Redesigning a minibinder against bacterial DNA 3'-5' helicase II

Target sequence: MAKESWYINESELDDYQVRIVRRNLNSSFIVKGCAGSGKTVLALWRAKELAEQGNNDYLIIVFTKALKQFIEDGIHTIGVDESKVLYHWEWINRRDKPSAEYIIVDEVQDFDTDELRELQQAAKKHFILFGDSAQQLYKNVPNKGKLLTMEEIQIQTGIPMENLVINHRLPKKVARVAEKVSLSNDPLVDRCNKEGVNKPRLVECSSFNDQLDYIIDVVKAQNYTDVGILFPTNNDVQTAKKYFDSKKWGVEAKIGYGAGSMDLDFKTDNPKLMTYHSAKGLQFEAVFIPMCISGDEKDRNPLYVALTRSYRDLFILYSNHLSTFIANIDRNLFEYHNEKNKSSASSDLPF

Starting binder sequence: MLSEEDFEELKKSLKELLSYPPYFDDFDEFMYYIKRILRKFGFDDDDIDAVRPELKRIVDDDFDPDSEDDKADLLDSLMEFLRELRR

Folding the sequences together gives this model.
Amino acid sequence: MAKESWYINESELDDYQVRIVRRNLNSSFIVKGCAGSGKTVLALWRAKELAEQGNNDYLIIVFTKALKQFIEDGIHTIGVDESKVLYHWEWINRRDKPSAEYIIVDEVQDFDTDELRELQQAAKKHFILFGDSAQQLYKNVPNKGKLLTMEEIQIQTGIPMENLVINHRLPKKVARVAEKVSLSNDPLVDRCNKEGVNKPRLVECSSFNDQLDYIIDVVKAQNYTDVGILFPTNNDVQTAKKYFDSKKWGVEAKIGYGAGSMDLDFKTDNPKLMTYHSAKGLQFEAVFIPMCISGDEKDRNPLYVALTRSYRDLFILYSNHLSTFIANIDRNLFEYHNEKNKSSASSDLPF
Amino acid sequence: MLSEEDFEELKKSLKELLSYPPYFDDFDEFMYYIKRILRKFGFDDDDIDAVRPELKRIVDDDFDPDSEDDKADLLDSLMEFLRELRR
């Protein structure tokens, strides 16, 4: 497991990250940082610093349940109490919402203006916010309130903002693709501090099942132990889970709600299947994006989130149709693999 | 007290939510949006506390969020319960 790369030693922080960690404990601030800048890790380290000073009156709000579950065992290594970590819907749905002297919020760009006000009122002394407008996923959801940019959040809260400028996770080779999908003008590639070894692989297959077979083969051949397989919908996750089960290939899946819902098990090295939305805040050595077909603007930011989960290798797979967000990118940024000719289906046609 | 016209608007709003996305993270996310709709129509925290276990039971049983029949059945059950709360 690559959890060590996620929980860096304090001596490995860059100057911008050190500034955040060493900021006066009696202060409120906003951290704006691109994908891979270490926002979640820094939020946890702020809590670590409070705990070291004997302050137990703090809460950490992360956005997804999957992210909470992912960081649960990492929290022990930095001395933060698991009971202090809540996810967004756990906190916002409570009738008597917990308050604390310090409220630390990750993914703040997905909280609406009213929720942000409620959180700020619940912070008895200090309100500490982490986010990135480019990873905003909940704009346009029916009955969701108005979402704010990081700059608008600064205006509403009156809290000073710091910028994280170095991406320590995302290879430049991956970032060149992700940047073309982003709605942000932020120079993601220029912020990355490592080139990476492999270009993203663009894989054309004959069918969805052929895409899944390709993933099995690559994971086994490369001996990956930290794998995310990301889908646009829960139905795609369920379909893929059933297929992998039929092949007796062990995987873990996050399936949102309804009959057959399930949560991820991060204690295994099995690949983790989930939606783009569930993947927010997570990271993987190898990310596979099968059925990359949508060109609808509502799917652009979810795709950007999926593209930026990798800290090493990225695989984009499709059959028949490729997302226009990807198809319009310079092909020199990819390593193209054509897997269609490996199917024998056409050999049955009469001629 | 909600008019019949208010209940029709409420039903329309809930139907729109059920048509939106199969990528809700879990039941707590689904309940979050349900709660926001209900509050627009004057349901208070006591009403919402009563709705949650009924909705959870329906969803945990055989509910498939991609099935149009299951969504219609859920909507009908929820609307019946909401009308009972407002008698």
């Amino acid at each position: 497991m690559a959890k060590e790369s996620w929980y860096i030693n304090e001596s490995e922080l860059d100057d911008y990250q050190v500034r955040i960690v060493r900021r006066n404990l009696n202060s409120s601030f906003i951290v704006k940082g691109c994908a891979g800048s270490g926002k979640t890790v820094l939020a946890l380290w702020r809590a670590k610093e409070l705990a070291e000073q004997g302050n137990n009156d703090y809460l950490i709000i992360v956005f997804t349940k999957a992210l909470k579950q992912f960081i649960e065992d990492g929290i022990h290594t930095i001395g933060v109490d698991e009971s202090k970590v809540l996810y967004h819907w756990e906190w916002i749905n409570r009738r008597d919402k917990p308050s604390a002297e310090y409220i630390i919020v990750d993914e703040v760009q997905d909280f609406d203006t009213d929720e942000l006000r409620e959180l700020q009122q619940a912070a008895k002394k200090h309100f500490i916010l982490f986010g990135d407008s480019a990873q905003q996923l909940y704009k346009n959801v029916p009955n969701k309130g108005k979402l704010l940019t990081m700059e608008e959040i600064q205006i509403q809260t009156g809290i000073p903002m710091e910028n994280l400028v170095i991406n320590h996770r995302l290879p430049k080779k991956v970032a060149r693709v992700a940047e073309k999908v982003s709605l942000s003008n932020d120079p993601l590639v220029d912020r990355c501090n490592k080139e990476g070894v492999n270009k993203p692989r663009l894989v054309e297959c004959s069918s969805f099942n052929d895409q899944l077979d390709y993933i099995i083969d690559v994971v086994k051949a490369q001996n990956y132990t930290d794998v995310g397989i990301l889908f646009p919908t829960n139905n795609d996750v369920q379909t893929a889970k059933k297929y992998f089960d039929s092949k007796k290939w062990g995987v873990e899946a996050k399936i949102g709600y309804g009959a057959g819902s399930m949560d991820l098990d991060f204690k295994t090295d099995n690949p983790k299947l989930m939606t783009y939305h569930s993947a927010k805040g997570l990271q993987f050595e190898a990310v596979f994006i099968p059925m990359c077909i949508s060109g609808d603007e509502k799917d652009r930011n979810p795709l950007y989130v999926a593209l930026t989960r990798s800290y090493r290798d990225l695989f984009i797979l499709y059959s028949n149709h490729l997302s226009t967000f990807i198809a319009n990118i310079d092909r020199n940024l990819f390593e193209y693999h054509n897997e269609k000719n490996k199917s024998s289906a056409s050999s049955d046609l009469p001629f | 007290m909600l008019s019949e016209e208010d209940f029709e608007e409420l039903k329309k709003s809930l139907k729109e939510l059920l048509s939106y996305p199969p990528y809700f993270d879990d039941f707590d996310e689904f309940m979050y949006y349900i709660k926001r709709i209900l509050r627009k129509f004057g349901f208070d925290d006591d009403d919402i506390d009563a709705v949650r276990p009924e909705l959870k039971r329906i969803v945990d049983d055989d509910f498939d969020p991609d099935s149009e029949d299951d969504k219609a059945d859920l909507l009908d059950s929820l609307m019946e319960f909401l009308r009972e709360l407002r008698r």

Every structure and outcome here reflects how a computer model sees the interface, and none comes from an experiment.

Round 1. The swaps E16R/D45E are predicted to be harmless, leaving the binder level with the parent sequence (the best design so far, here the starting one). In the binder's first helix, E16 rests against target P142, which R16 only grazes. In the third helix, D45 lies against target R95, while the longer E45 uses its backbone to hydrogen bond with that arginine. Binder K40 also loses its hydrogen bond to target N143. These shifts appear to cancel or matter little, and the parent stays.

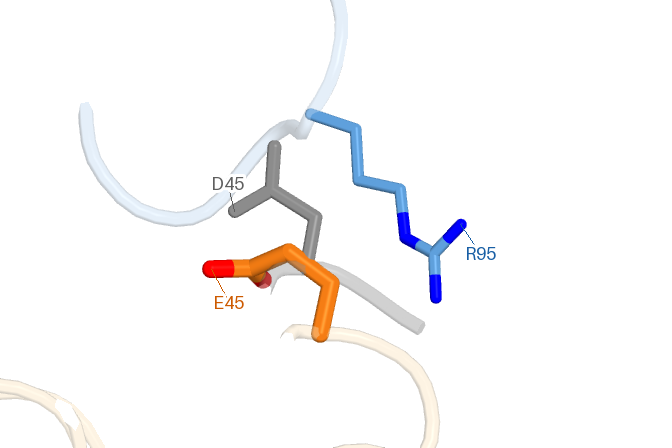
The D45E swap beside target R95, with the old side chain in gray, the new one in orange and target residues in blue. Each close-up shows one of several predicted models, with close polar atoms joined by dashes; the text follows the consensus of the predictions, so the two can differ.

Round 2. D26E/D61Y makes no real difference in the prediction. Both positions lie in binder loops. D26 hydrogen bonds to target Y87, whereas E26 leans on target K65 and forms a salt bridge with K254. Nearby, binder D25 gains a hydrogen bond to target T275 and loses one to the K65 backbone, and binder F30 leaves target Y257. Position 61 hardly meets target A259 as either residue. The interface seems to trade contacts evenly, and neither swap is kept.

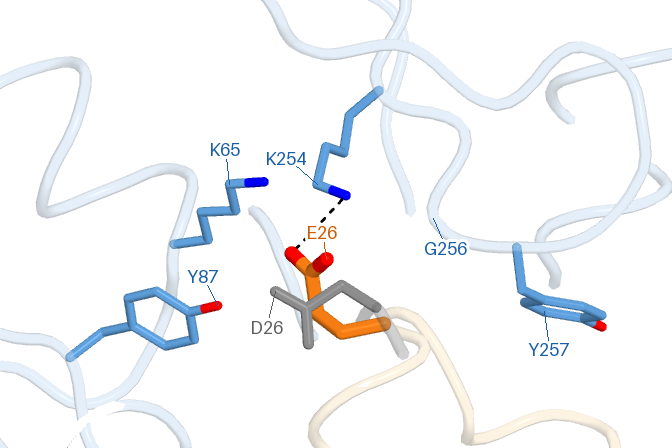
D26E with target K65, Y87, K254, G256 and Y257.

Round 3. D25F/V59Q is predicted to destabilize the complex. In the parent, binder D25 sits in a polar site, touching target T64 and hydrogen bonding with K65, K254 and S278. V59, in the third helix, lies against target Y257 and pairs its backbone with A259. The variant cannot be placed reliably, so its contacts are unknown. A bulky ring may crowd the polar site, or glutamine may be a poor substitute for valine against a tyrosine. The pair does not separate these possibilities and is dropped.

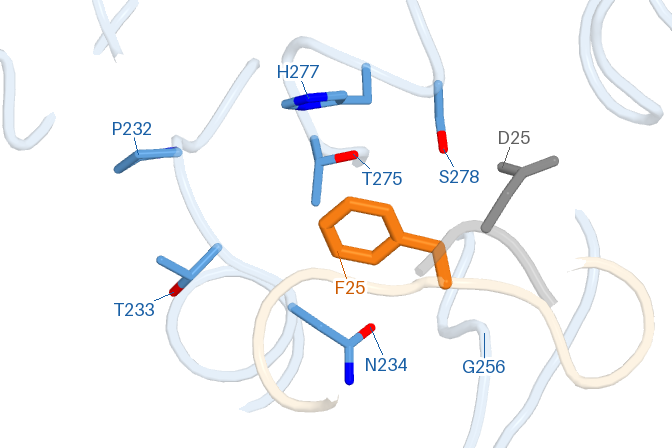
D25F among target residues including N234, T275, H277 and S278.

Round 4. E16D alone leaves the prediction essentially unchanged. Shortening this first-helix side chain preserves its charge but reduces its contact with target P142 to a light touch. As with arginine in round 1, loosening that contact has no evident cost, which suggests that binder position 16 contributes little. The parent is retained.

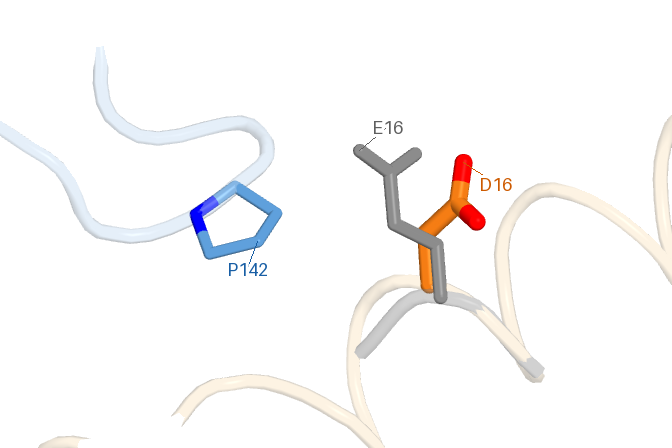
E16D next to target P142.

Round 5. D66R comes out even in the prediction. This binder loop residue rests on target N235 before and after the charge reversal, and a neutral amide has little reason to prefer either sign. Elsewhere, binder Y23 gains hydrogen bonds to target K298 and D299, while binder P22, D25 and D26 lose theirs to target N234, K65 and Y87, respectively. The swap is not adopted.

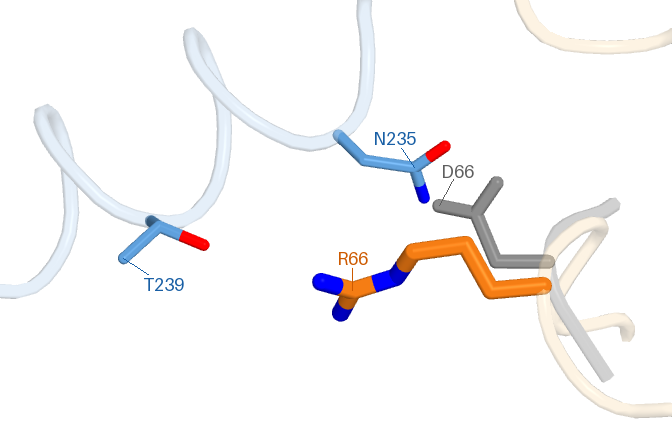
D66R with target N235 and T239.

Round 6. The pair R36K/P65Y is predicted to be harmless. R36, in the binder's second helix, makes a salt bridge with target D112 and a hydrogen bond to the N143 backbone. Lysine preserves only the salt bridge, so the positive charge may be the more important feature. In the loop, binder P65 touches target Y257, while Y65 lies along N234 and N235 and hydrogen bonds to their backbone. With no net gain, the parent stands.

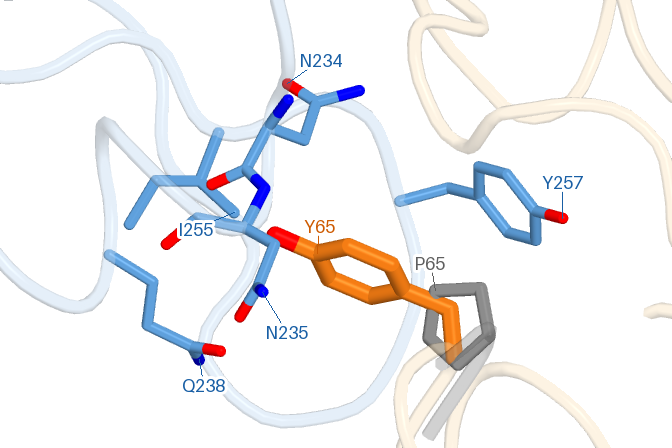
P65Y near target N234, N235 and Y257.

Round 7. With D25G/D61V, the predicted complex is about as stable as the parent's. Glycine gives up the contacts of binder D25 with target T64, K65 and S278, keeping only the backbone hydrogen bond to K254. Binder D26 also lets go of target Y87, and V61 remains at the fringe of target A259. The contacts do not explain why these losses cost so little. They do suggest that round 3 suffers from added bulk or from V59Q more than from the missing aspartate. Neither swap is carried forward.

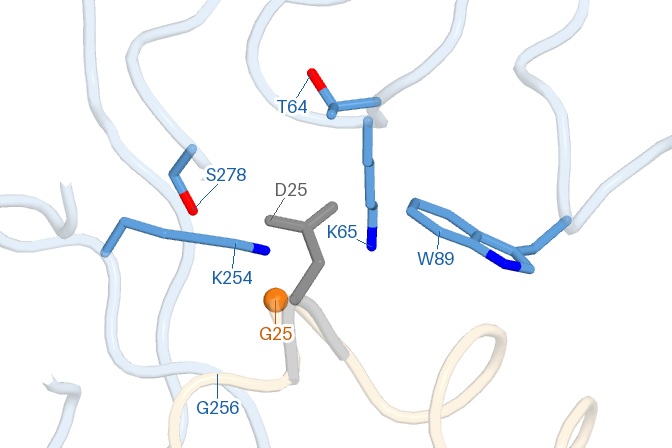
D25G with target residues including T64, K65, K254 and S278.

Round 8. E29R/K35H comes out behind in the prediction. Both swaps are in the binder's second helix. E29 lies against target W89, but R29 turns toward the target's F63 and H88, hydrogen bonding to both. K35 hydrogen bonds to target N93 and the I92 backbone, and the shorter histidine reaches only N93. Binder P22, D25 and D28 also lose hydrogen bonds. The new polar contacts may not compensate for a looser hold around W89 and N93, though either swap could be responsible. Both are discarded.

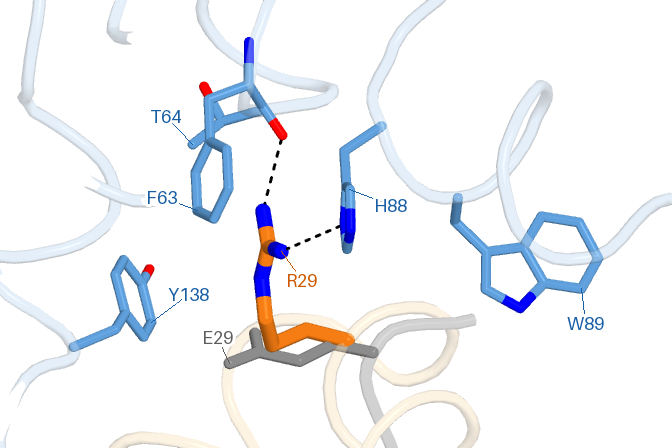
E29R with target F63, T64, H88, W89 and Y138.

Round 9. L17K/R36E is predicted to be strongly harmful. The model finds no dependable placement for this variant. Glutamate replaces the binder arginine that pairs with target D112, near the likewise acidic E115, so repulsion is a plausible cause and fits the tolerance of lysine in round 6. However, binder L17 only skims target P142 and may face into the binder's own core, where a charge could disturb the fold. The parent remains as it is.

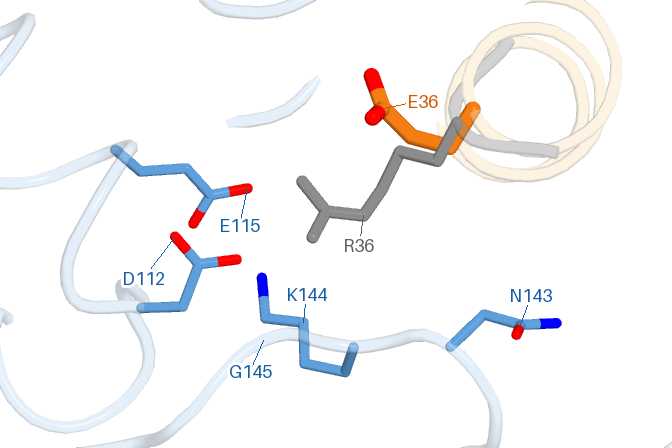
R36E near target D112, E115, N143 and K144.

Round 10. The prediction puts Y32F/D46I behind the parent sequence. Binder Y32, in the second helix, nestles against target W89, I92 and E115 and donates a hydrogen bond to E115. D46, in the third helix, forms a salt bridge with target R95. Phenylalanine lacks the hydroxyl and isoleucine lacks the charge, so either swap could remove a useful polar interaction. The modelled arrangement is too uncertain to show what happens, and the pair is set aside.

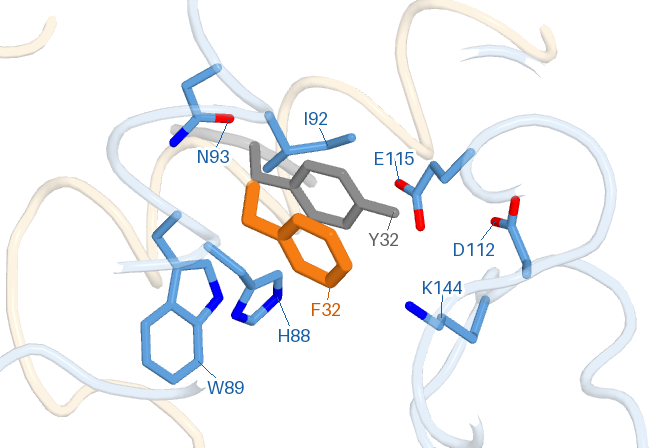
Y32F among target residues including W89, I92, D112 and E115.

Round 11. D26L/F30Q is predicted to be harmful. Binder L26 cannot make the aspartate's hydrogen bond to target Y87 and only brushes G256 and Y257. In the second helix, F30 lies against target Y257, whereas Q30 finds no lasting partner. Binder F24 also leaves Y257, and D25 loses hydrogen bonds to target K65 and K254. The Y87 bond disappears without penalty in rounds 2, 5 and 7, so the broader loosening around Y257 and K254 is a likelier explanation. The parent is kept.

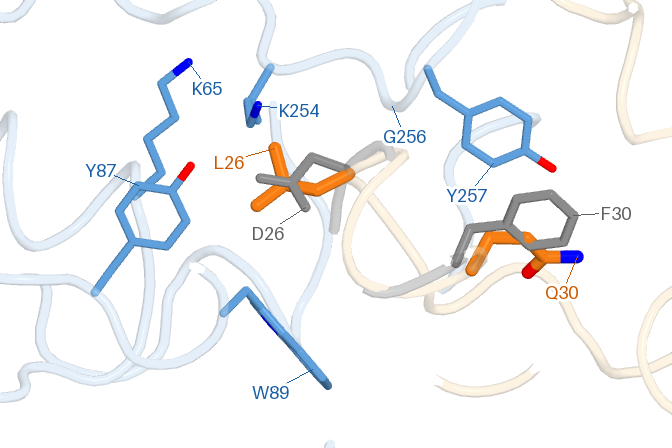
D26L and F30Q with target residues including Y87, K254, G256 and Y257.

Round 12. D28E is predicted to stabilize the complex. Near the start of the binder's second helix, D28 hydrogen bonds to target Y87 and, through its backbone, to N93. Glutamate gives up the Y87 bond but lies against both Y87 and W89, and adds a side-chain hydrogen bond to N93. Its extra methylene probably lets it cover the aromatic surface while reaching a polar partner. Binder Y32 gains a hydrogen bond to target D112, Y33 meets N143, and D45 forms a salt bridge with R95. This single swap owns the gain, and the variant becomes the parent sequence.

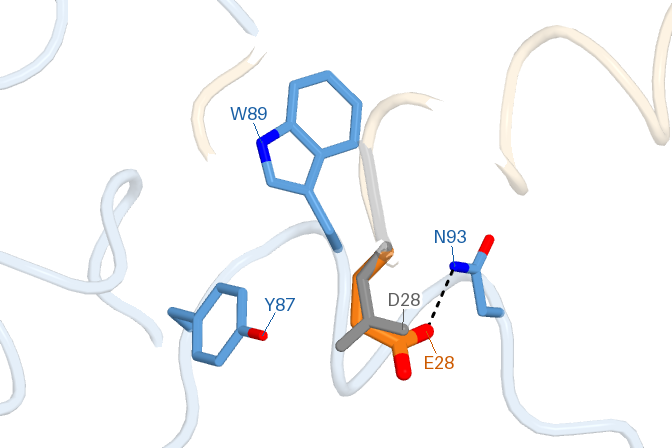
D28E with target Y87, W89 and N93.

Round 13. Against the new parent, Y20W/F30L is neutral in the prediction. Binder loop residue 20 covers target V141 and P142 as either aromatic, and L30 maintains the contact with target Y257, as the polar glutamine of round 11 does not. Binder Y32 switches a hydrogen bond from target D112 to K144, and K35 shifts one from the N93 backbone to that of I92. Similar nonpolar coverage probably accounts for the similar outcome. The parent still carries only D28E.

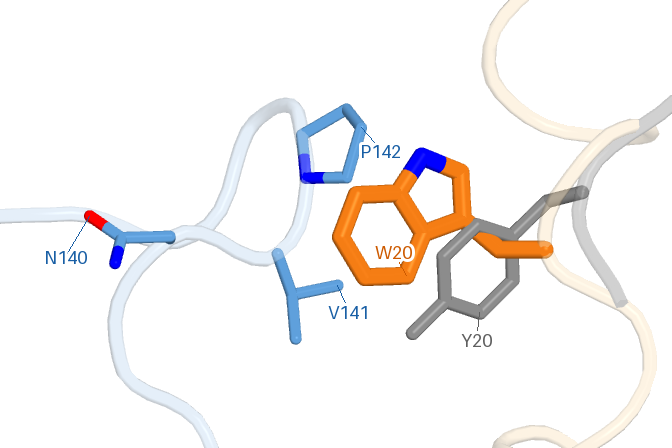
Y20W beside target N140, V141 and P142.

Round 14. Y20W/Y33F comes out ahead in the prediction. Binder W20 again covers target V141 and P142, and now reaches K298. In the second helix, Y33 contacts target V141, N143 and K144, and F33 adds W89 and Y138. Removing the hydroxyl may let the ring settle further into this partly aromatic site. Binder E29 gains a hydrogen bond to target Y138 and D25 one to T275, while Y32 loses its bond to D112. Round 13 hints that Y33F matters more than Y20W, but it is never tried alone. Both swaps join the parent sequence.

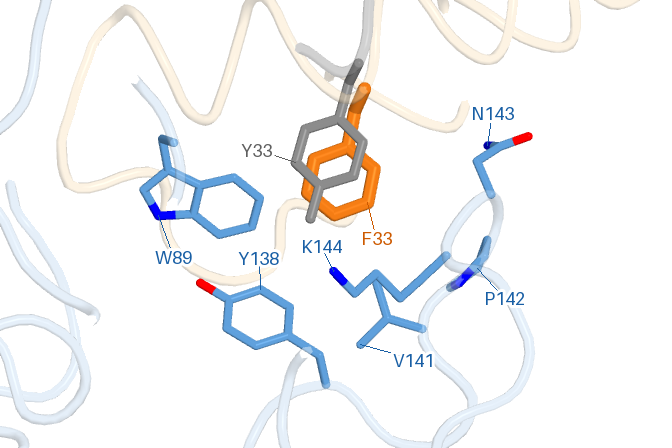
Y33F with target W89, Y138, V141, P142, N143 and K144.

Round 15. F24R/F30L is predicted to neither help nor harm. Binder loop residue F24 rests on target Y257 and makes a backbone hydrogen bond to N234, while R24 has only glancing contact with either. L30 stays on Y257 and binder F27 joins it, perhaps making up for the lost ring. Binder F63 loses its backbone pairing with target A259. The swaps are not retained.

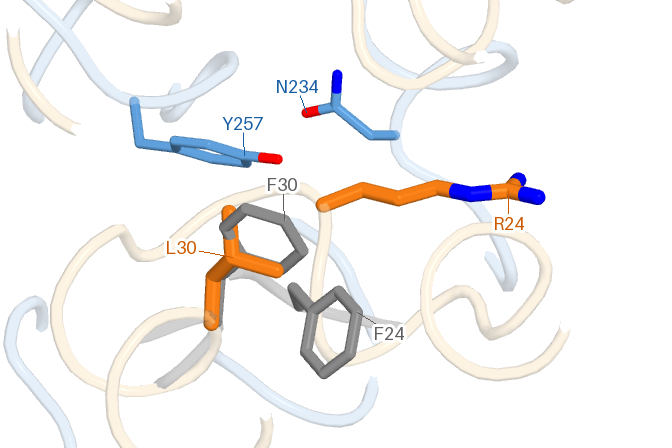
F24R and F30L with target N234 and Y257.

Round 16. The model rates P22A/D25Q as harmless. In this parent, binder loop residue P22 has no consistent partner, while A22 touches target T233. Q25 abandons the aspartate's hydrogen bonds to target K254, T275 and S278 and lies against T64 and H277. Binder E28 also comes into contact with target E90. As in round 7, the polar network at position 25 appears dispensable. The parent is unchanged.

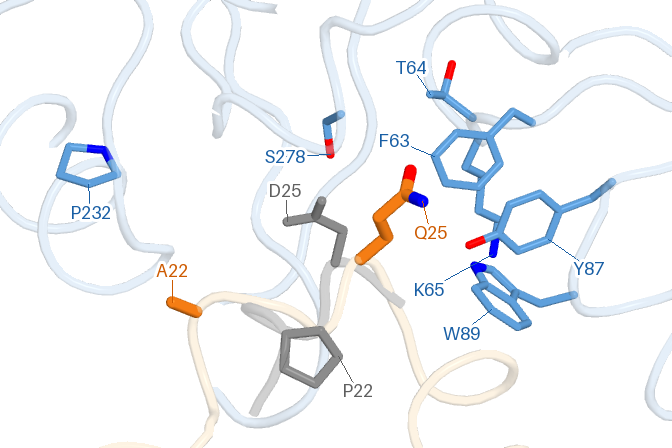
D25Q and P22A with target residues including T64, K65, P232 and S278.

Round 17. E29V/F30M is predicted to be helpful. Binder V29 sacrifices the glutamate's hydrogen bond to target Y138 but remains against W89 and Y138, where a compact nonpolar side chain may be cheaper to bury than a charge. The flexible M30 preserves the contact with target Y257. Binder Y23 moves from target H277 to Y138 and V141, and F24 gains a backbone hydrogen bond to Y257, while binder K35 and F63 lose bonds to the backbone of target N93 and A259. The credit belongs to the pair, and both swaps are carried forward.

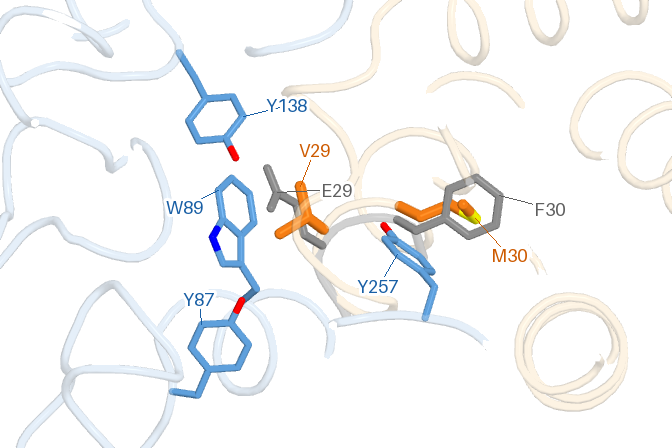
E29V and F30M with target Y87, W89, Y138 and Y257.

The best design overall carries Y20W/D28E/E29V/F30M/Y33F. It comes out far ahead of the starting binder in the prediction, and its interface is modelled with confidence.

Final binder sequence: MLSEEDFEELKKSLKELLSWPPYFDDFEVMMYFIKRILRKFGFDDDDIDAVRPELKRIVDDDFDPDSEDDKADLLDSLMEFLRELRR

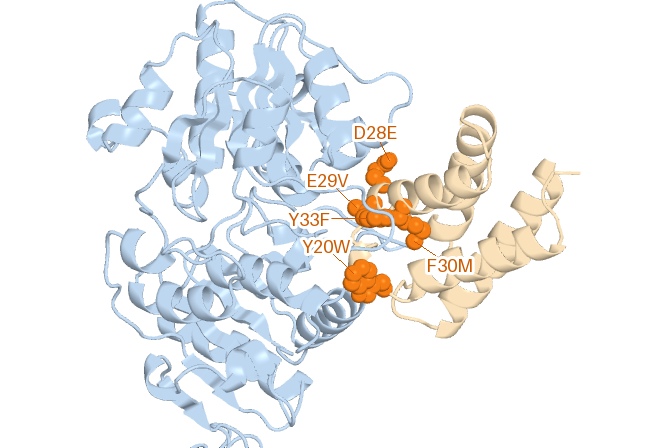
The whole final complex, with the target in pale blue, the binder in pale orange and the side chains that differ from the start as orange spheres.

The predictions favor a binder whose second helix lays nonpolar surface against the target's aromatic residues. At binder position 28, glutamate is preferred to aspartate, spanning target Y87 and W89 to reach N93. The favored combinations place valine at 29 against target W89 and Y138, and phenylalanine at 33 against Y138, V141, N143 and K144. Position 30 suits a nonpolar side chain (methionine, phenylalanine or leucine) facing target Y257, which binder F24, V59, F63 and P65 also contact. An aromatic at 20 covers target V141 and P142.

Around this center, the modelled interface uses complementary polar groups: a positive charge at binder position 36 for target D112, a tyrosine at 32 for E115, a lysine at 35 for N93, and acids at 26 for K254 and at 45, 46 and 49 for R95. Binder positions 16, 61 and 66 look permissive, and 25 accepts glycine or glutamine.

The predictions disfavor L17K/R36E most strongly, along with D25F/V59Q, E29R/K35H, Y32F/D46I and D26L/F30Q. Because these are pairs, the individual lessons remain inferences: avoid an acid facing target D112, glutamine in place of the nonpolar residues at Y257, a bulky ring at binder position 25, a long cation at 29, and the removal of the polar groups that meet target E115 and R95.